Researcher: The target is the molybdopterin synthase sulfur carrier subunit from Bacteroidota, and the binder is an antibody Fv. How does the starting design sit?

Target: MKLTIALFGITREIVGSPQLELTVPAGQSVQELLAELHQSFPALGQLRSLAVAVNNEYAQPGTQLQERDEIALIPPVSGG

Starting design: VH: EVQLVESGGGLVQPGGSLRLSCAASGLTLSDYTMRWVRQAPGKGLEWVSLIISDTFTRYADSVKGRFIISRHNSKNILYLQMNSLRAEDTAVYFCARSDYDNILDVWGQGTAVTVSA VL: DIQLTQSPSFLSASVGDRVTITCRASQGIESFLAWYQQKPGRAPKLLIYAASNLQSGVPSRFSGSGSGTVFTLTISSLQPEDFATYYCQQAWSPPITFGQGTKLEIK

The predicted pose of the binder on its target:
Amino acid sequence: MKLTIALFGITREIVGSPQLELTVPAGQSVQELLAELHQSFPALGQLRSLAVAVNNEYAQPGTQLQERDEIALIPPVSGG
Amino acid sequence: EVQLVESGGGLVQPGGSLRLSCAASGLTLSDYTMRWVRQAPGKGLEWVSLIISDTFTRYADSVKGRFIISRHNSKNILYLQMNSLRAEDTAVYFCARSDYDNILDVWGQGTAVTVSA
Amino acid sequence: DIQLTQSPSFLSASVGDRVTITCRASQGIESFLAWYQQKPGRAPKLLIYAASNLQSGVPSRFSGSGSGTVFTLTISSLQPEDFATYYCQQAWSPPITFGQGTKLEIK
Repeated sequence: MKLTIALFGITREIVGSPQLELTVPAGQSVQELLAELHQSFPALGQLRSLAVAVNNEYAQPGTQLQERDEIALIPPVSGG
Repeated sequence: EVQLVESGGGLVQPGGSLRLSCAASGLTLSDYTMRWVRQAPGKGLEWVSLIISDTFTRYADSVKGRFIISRHNSKNILYLQMNSLRAEDTAVYFCARSDYDNILDVWGQGTAVTVSA
Repeated sequence: DIQLTQSPSFLSASVGDRVTITCRASQGIESFLAWYQQKPGRAPKLLIYAASNLQSGVPSRFSGSGSGTVFTLTISSLQPEDFATYYCQQAWSPPITFGQGTKLEIK
């Protein structure tokens, strides 16, 4: 299953691209995606927090991903 | 009150070195992305360096290989080691807190560096 | 790298005037644009983030608008303390870049 992940803010600095394409097992969860991303890009795991948005809504760790999903990494809000 | 205070600027010859310090109060540096931004006399703002963690740093092409950003977490001090200085490095250097949206919401007062024979 | 071009580079205006400064990006940056104020001998101060959001503690006479490639900063009624150089900054694509600045002077 091929996923396209939109990147914003500091995640673009860490990854070096406005988006990331990954091939993952079918039915991969958000939690599993984050684990893979943290292995590939350790600095993502060093952020205070990092959320995943799926189809413009924050996703739960157990949410299963589909190839057509619009996926984004959302860094935490500033000033908080 | 959140404050950033730079120090360590001065007059140096081409090829020389300086280390800038940025002391933080009212914030913990390791909780934030930090940047150095410089401003040459009468000119605009130029990003110089970024630190996200002790193992993730980035530099502008013009300083890459010559400047090293680092921090001392227990002292809450950000550093910029500047080596092989050139006349075009002459500027006021600001440290700034860069939130994860890449916006600079807290700035220090700046420290001036003059590179001149 | 994304280039930001400000216009005008220099502006002279009177207290009470409505002032508008434009920032144009070399490519689309959605709403990932900030505005800063810098007084002589001082550090920049954040005014506006995400194109239109007023930073806490900034007077309401400041406002921002725009998306994509063209953005504006507006001061609805110019005050004596608004003498400064104003910079836009894109936060869309690394490296972050700044406009060349707009110097605002009182007549």

Modeller: Every structure and binding outcome here is a computational prediction, not a measurement. H: and L: mark the heavy and light chains, each numbered sequentially, and target residues have no prefix.

In CDR-H3, H:Y100 lies against I10, L47, R48, P75 and P76, its backbone hydrogen-bonded to that of I10. Salt bridges join H:D99 to R48 and H:R35 to E13. CDR-H2 covers I10, E13, I14 and A43 and hydrogen-bonds to Q46, while L:F32, L:W92 and L:P94 together cover F8, R12 and E13. Each new design is built on, and compared with, the best so far: the incumbent.

Researcher: What happens with H:I52V, H:Y100I and L:W92Y?

Modeller: That design is predicted to bind worse, and has no reliable placement on the target. All three side chains shrink, which may weaken the cover over I10, I14 and F8.

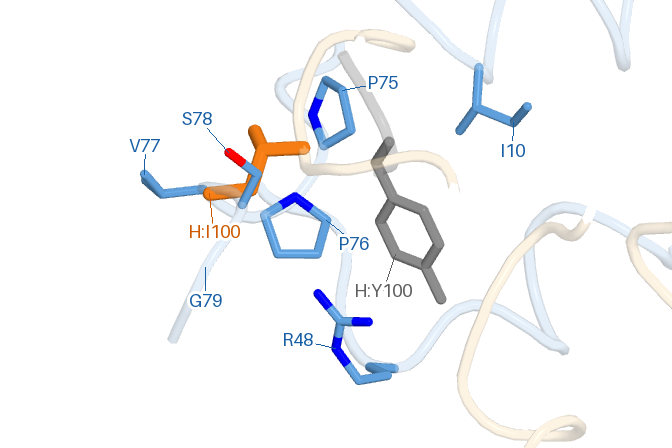
H:Y100I laid onto the earlier pose near I10, R48 and P75 to G79, with the old side chain gray, the new one orange and target residues blue. Throughout, dashed lines are the polar contacts of just the one model drawn; the text goes by what most predictions agree on, which may be fewer bonds.

Researcher: And H:Y100I with L:W92F?

Modeller: It is less likely to bind, by the model. The binder shifts, and H:I100 touches only V77, losing the backbone bond to I10. L:F92 keeps its backbone bond to R12 but leaves F8 for P18. The H:D99 salt bridge also breaks, and new peripheral contacts apparently fail to compensate.

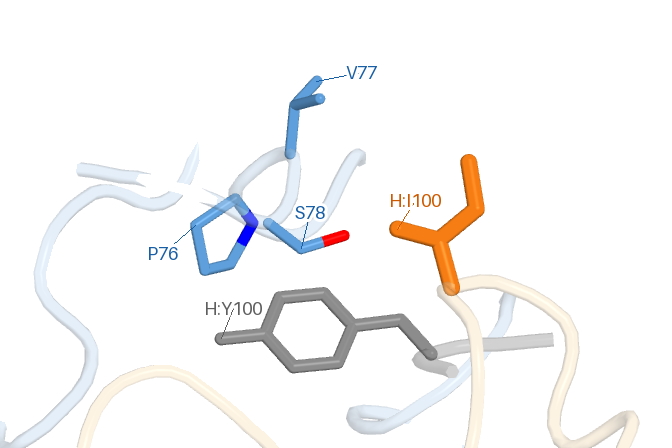
H:Y100I near P76, V77 and S78, with the old binder laid onto the new pose.

Researcher: What about H:R35Y with H:Y100K?

Modeller: Predicted binding is far worse, and the pose is uncertain. Tyrosine cannot replace the salt bridge to E13, and lysine would bring positive charge near R48. Either could be responsible.

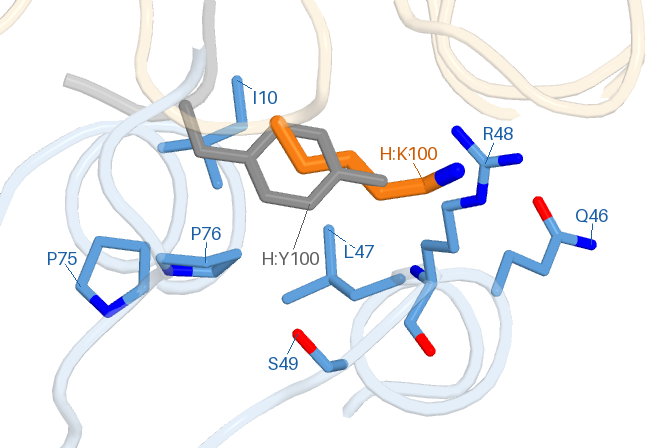
H:Y100K near I10, L47, R48, P75 and P76.

Researcher: How do H:Y100G and H:D101T fare?

Modeller: They are predicted to bind better, and the design becomes the incumbent. Glycine gives up the ring's packing, but its backbone now hydrogen-bonds to both I10 and P76. H:T101 rests on V77, where aspartate only grazed G9 and S78. H:D105 gains a hydrogen bond to S78, while H:D99 loses its salt bridge. I infer that a close backbone fit matters more here than bulk, though the substitutions share the credit.

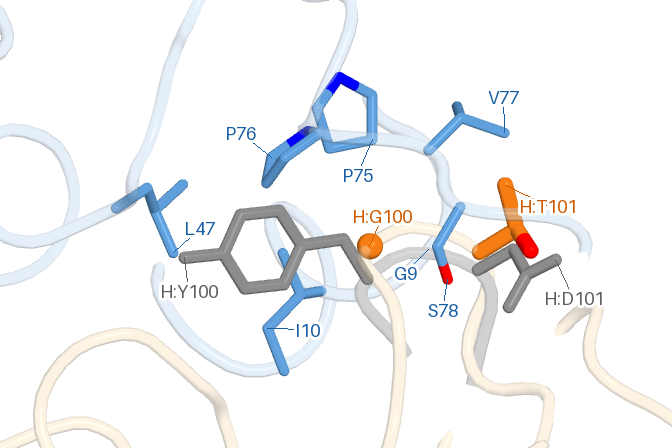
H:Y100G and H:D101T among G9, I10 and P75 to S78.

Researcher: From there, what do H:I52Y, H:F56I and H:N102Q do?

Modeller: They make binding less likely, by the model, and the pose moves. H:Y52 trades I14 for L47, and H:I56 trades E13 for I10. H:Q102 hydrogen-bonds to E13 instead of the G9 backbone. H:S53 loses Q46, so reshaping CDR-H2 may unsettle its seat on the helices.

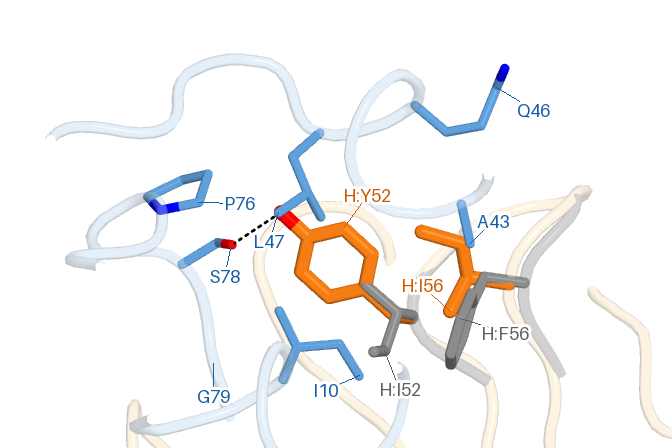
H:I52Y and H:F56I near I10, A43, Q46 and L47, with the old binder laid onto the new pose.

Researcher: Suppose we take H:L50F and H:T101Y.

Modeller: The prediction is better binding, so both carry forward. H:F50 adds I10 to leucine's contact with E13, and H:Y101 extends beyond V77 to F8 and P75. Aromatic rings plausibly suit these nonpolar surfaces, enough to outweigh losing the hydrogen bond from H:N102 to G9.

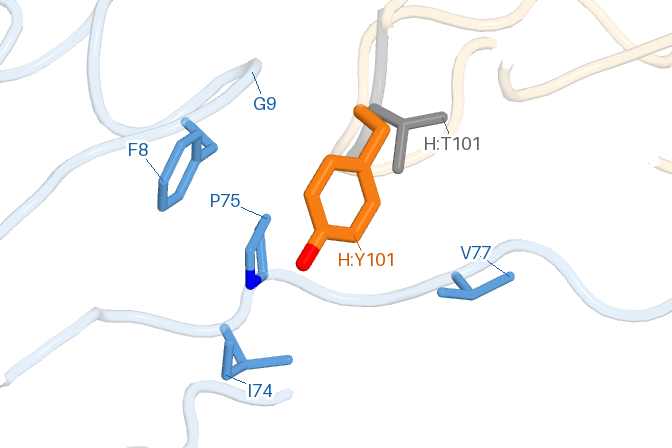
H:T101Y beside F8, G9, I74, P75 and V77.

Researcher: What of H:G100I with H:Y101E?

Modeller: This design is much less likely to bind, by the model, and finds no dependable pose. Isoleucine may crowd the backbone's approach to I10 and P76, and glutamate would put a charge on the nonpolar patch that tyrosine covers.

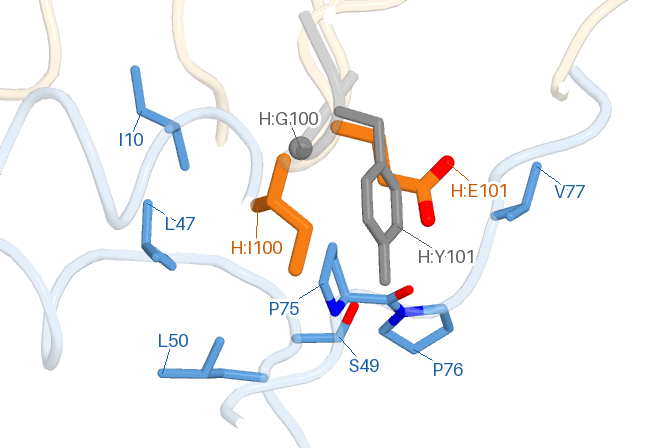
H:G100I and H:Y101E near I10, L47 and P75 to V77.

Researcher: And H:Y32G with H:S98K?

Modeller: It is predicted to bind far worse, with no trustworthy placement. Glycine removes a ring that lies against R48. H:S98 has no lasting target contact, so any harm from lysine may be indirect, perhaps through the shape of CDR-H3.

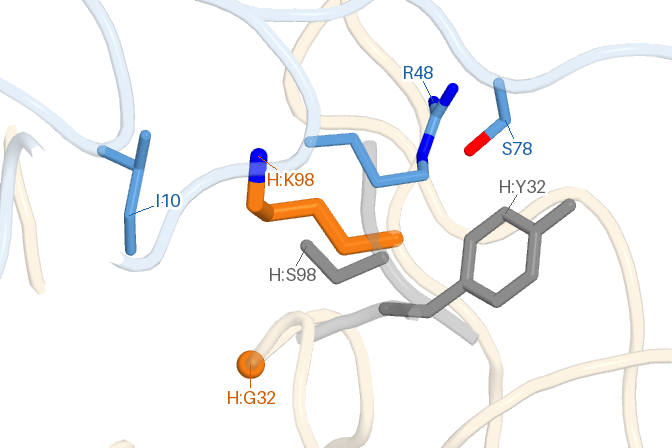
H:Y32G and H:S98K laid onto the earlier pose near I10, R48 and S78.

Researcher: Where do H:R58I and H:N102D lead?

Modeller: To far worse predicted binding. H:58 only brushes E13 with either side chain. H:D102 still lies on G9, but places a negative charge near E13 just as the arginine's positive charge is removed. Repulsion is a likely explanation, and H:Y32 loses R48 too.

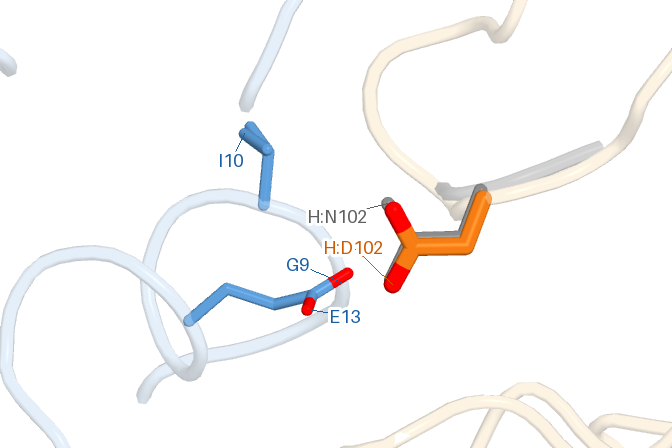
H:N102D beside G9, I10 and E13.

Researcher: How about H:F50Y, H:D99L and L:F32Y?

Modeller: By the model, binding is much less likely, and the pose is unresolved. The tyrosines add hydroxyls to rings that sit against I10, E13 and F8, while leucine replaces a polar group beside V77 and S78. Their effects cannot be separated.

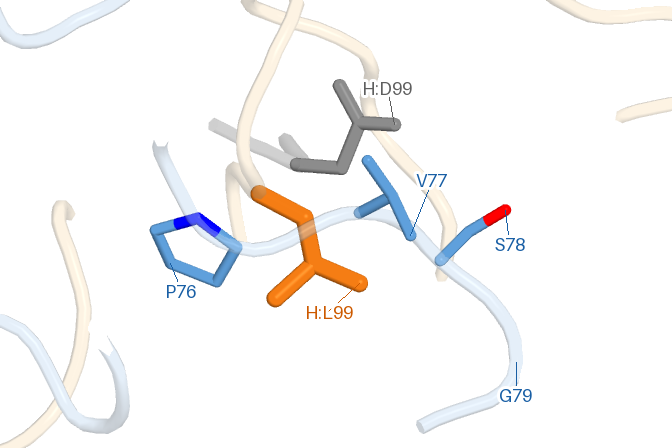
H:D99L near P76, V77, S78 and G79.

Researcher: What comes of H:G100E and L:S93F?

Modeller: The pair is predicted to bind far worse. H:E100 keeps the backbone bond to I10 and reaches the R48 backbone, but loses the bond to P76. L:F93 meets S17 and P18, where serine only skimmed R12. CDR-H2 loses contacts with I10, Q46 and L47, suggesting that the added bulk disturbs the central fit.

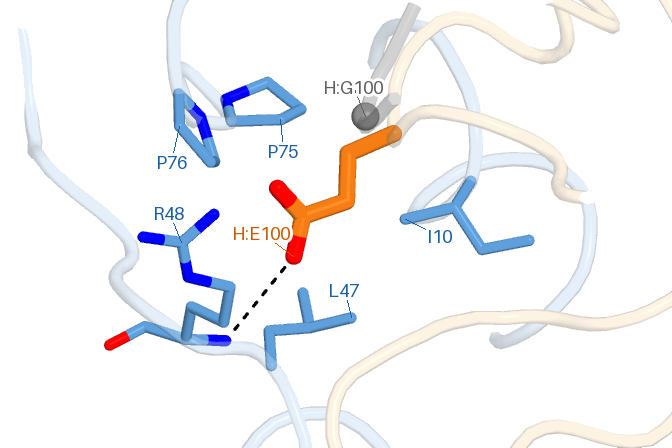
H:G100E among I10, L47, R48, P75 and P76.

Researcher: Consider H:I52W, H:T55Y and L:W92D.

Modeller: That design is much less likely to bind, by the model. H:W52 reaches A43 and Q46 but leaves I10 and I14, and H:Y55 loses threonine's hydrogen bond to Q46. L:D92 forms a salt bridge with R12 while giving up F8. The new polar contacts seem a poor exchange for nonpolar packing.

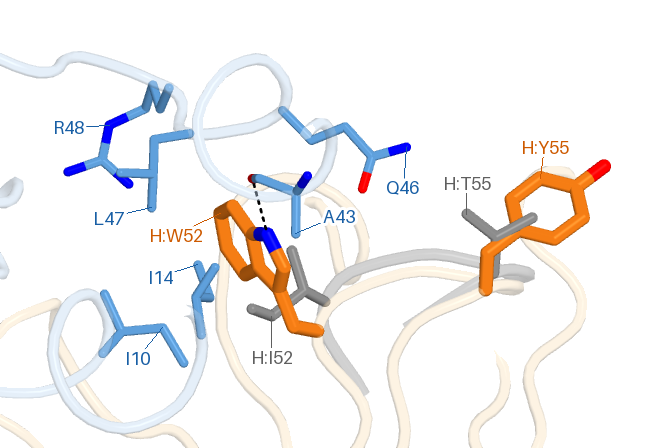
H:I52W and H:T55Y near I10, I14, A43, Q46 and L47.

Researcher: And H:F56D, H:D99L and L:S56Y?

Modeller: Predicted binding is far worse, without a convincing pose. Aspartate is ill suited to replace a ring on I14 and A43, whereas L:S56 has no regular contact to lose. H:D99L again accompanies an uncertain pose, which makes it suspect without isolating it.

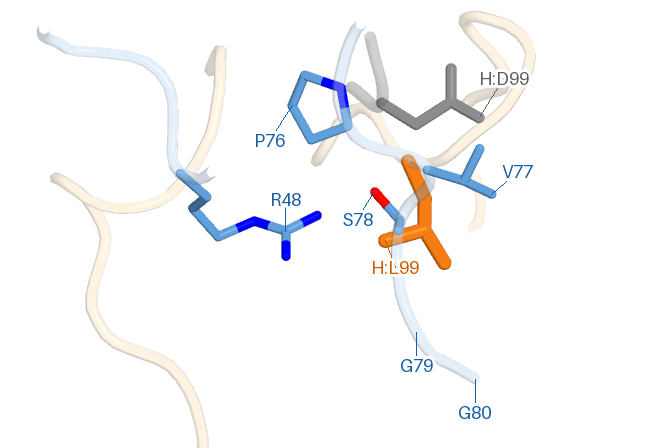
H:D99L laid onto the earlier pose near R48 and P76 to G80.

Researcher: What do H:G100N and H:Y101F give?

Modeller: A design predicted to bind far worse. H:N100 retains the I10 bond, but its side chain takes over the backbone's bond to P76. H:F101 holds P75 and V77 but loses F8, and neighbouring contacts with I10, L47 and R48 fall away. Even a modest side chain at H:100 may displace the loop, although the missing hydroxyl could also matter.

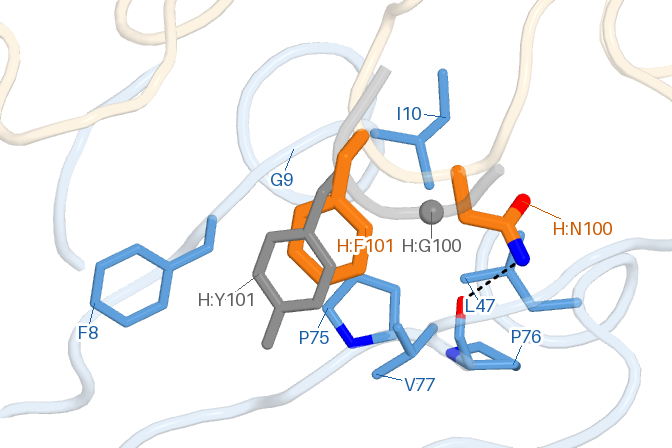
H:G100N and H:Y101F among F8, I10 and P75 to V77.

Researcher: How does H:I52Y do with H:G100S and L:F32Y?

Modeller: The model makes it much less likely to bind. H:Y52 keeps isoleucine's contacts and adds hydrogen bonds to the A43 and L47 backbones, and L:Y32 stays on F8. However, H:S100 bonds to P76 through its side chain rather than its backbone, and both H:D99 and H:Y101 lose V77. That loosening of CDR-H3 may outweigh the gains.

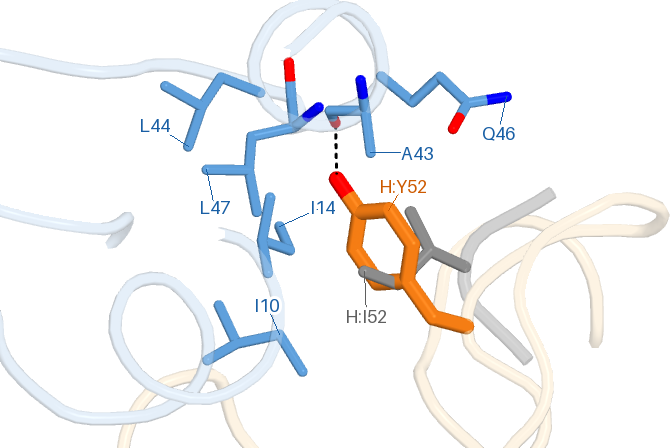
H:I52Y among I10, I14, A43, Q46 and L47.

Researcher: What about H:L29F, H:T55S and H:N102L?

Modeller: This design is predicted to bind better and becomes the incumbent. H:L102 spreads from G9 onto I10 and E13, adding nonpolar cover without a charge, which is the likeliest reason. H:29 stays clear of the target, and H:S55 gives up the hydrogen bond to Q46, though either might help indirectly. H:Y32, H:F50 and H:I52 lose packing on R48, I10 and L47 respectively, so those contacts alone cannot explain earlier setbacks.

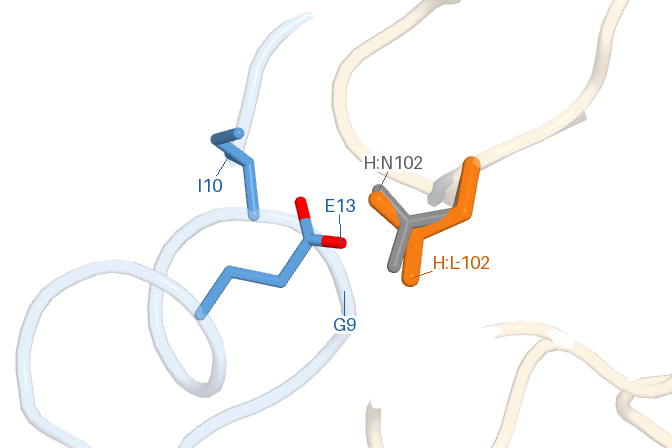
H:N102L against G9, I10 and E13.

Researcher: And H:Y32D, L:W92D and L:S93W?

Modeller: They are predicted to bind worse. H:D32 turns a faint contact with R48 into a salt bridge, L:D92 forms another with R12, and L:W93 spreads over R12 and G16 to P18. But the tryptophan's packing on F8 is gone, and exposed salt bridges may not repay that loss.

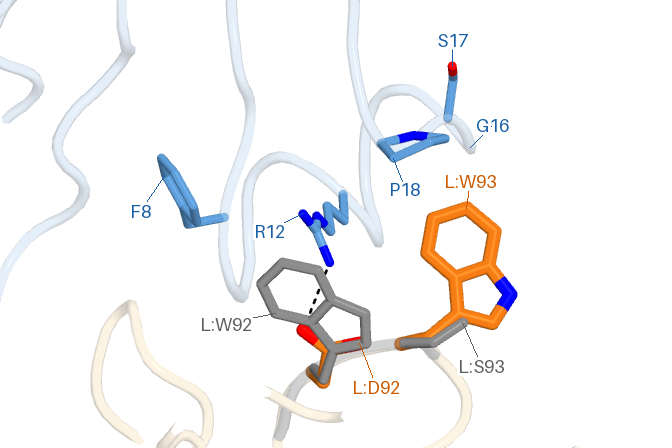
L:S93W and L:W92D near F8, R12 and G16 to P18.

Researcher: Which design is best overall?

Modeller: The one carrying H:L29F, H:L50F, H:T55S, H:Y100G, H:D101Y and H:N102L. It has a confidently modelled interface and is predicted to bind far better than the start.

Final design: VH: EVQLVESGGGLVQPGGSLRLSCAASGLTFSDYTMRWVRQAPGKGLEWVSFIISDSFTRYADSVKGRFIISRHNSKNILYLQMNSLRAEDTAVYFCARSDGYLILDVWGQGTAVTVSA VL: DIQLTQSPSFLSASVGDRVTITCRASQGIESFLAWYQQKPGRAPKLLIYAASNLQSGVPSRFSGSGSGTVFTLTISSLQPEDFATYYCQQAWSPPITFGQGTKLEIK

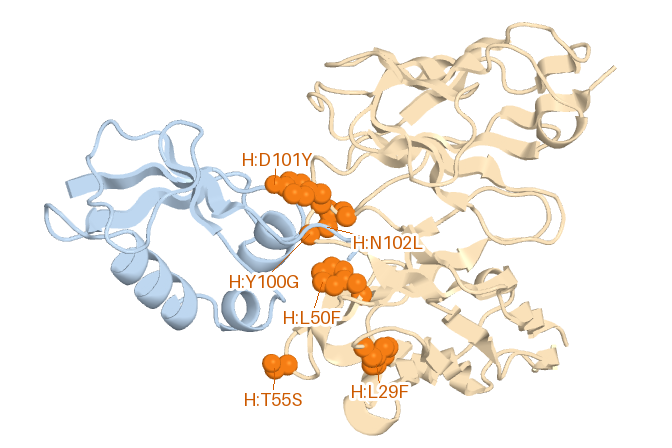
The whole final complex, with the target pale blue, the binder pale orange and side chains that differ from the start as orange spheres.

Researcher: So what does this target want from a binder?

Modeller: The predictions favor a CDR-H3 that fits closely between I10 and the P75 to S78 loop. That means glycine at H:100 for backbone bonds to I10 and P76, tyrosine at H:101 over F8, P75 and V77, leucine at H:102, and aspartate at H:99 beside S78. Around it, they favor nonpolar H:F50, H:I52 and H:F56 on the helices, H:S53 bonding to Q46, H:R35 paired with E13, and L:F32 and L:W92 on F8.

They disfavor restoring a side chain at H:100, placing negative charge near E13, enlarging H:52, and trading aromatic packing for peripheral salt bridges. Since the substitutions always come in groups, each preference remains an inference.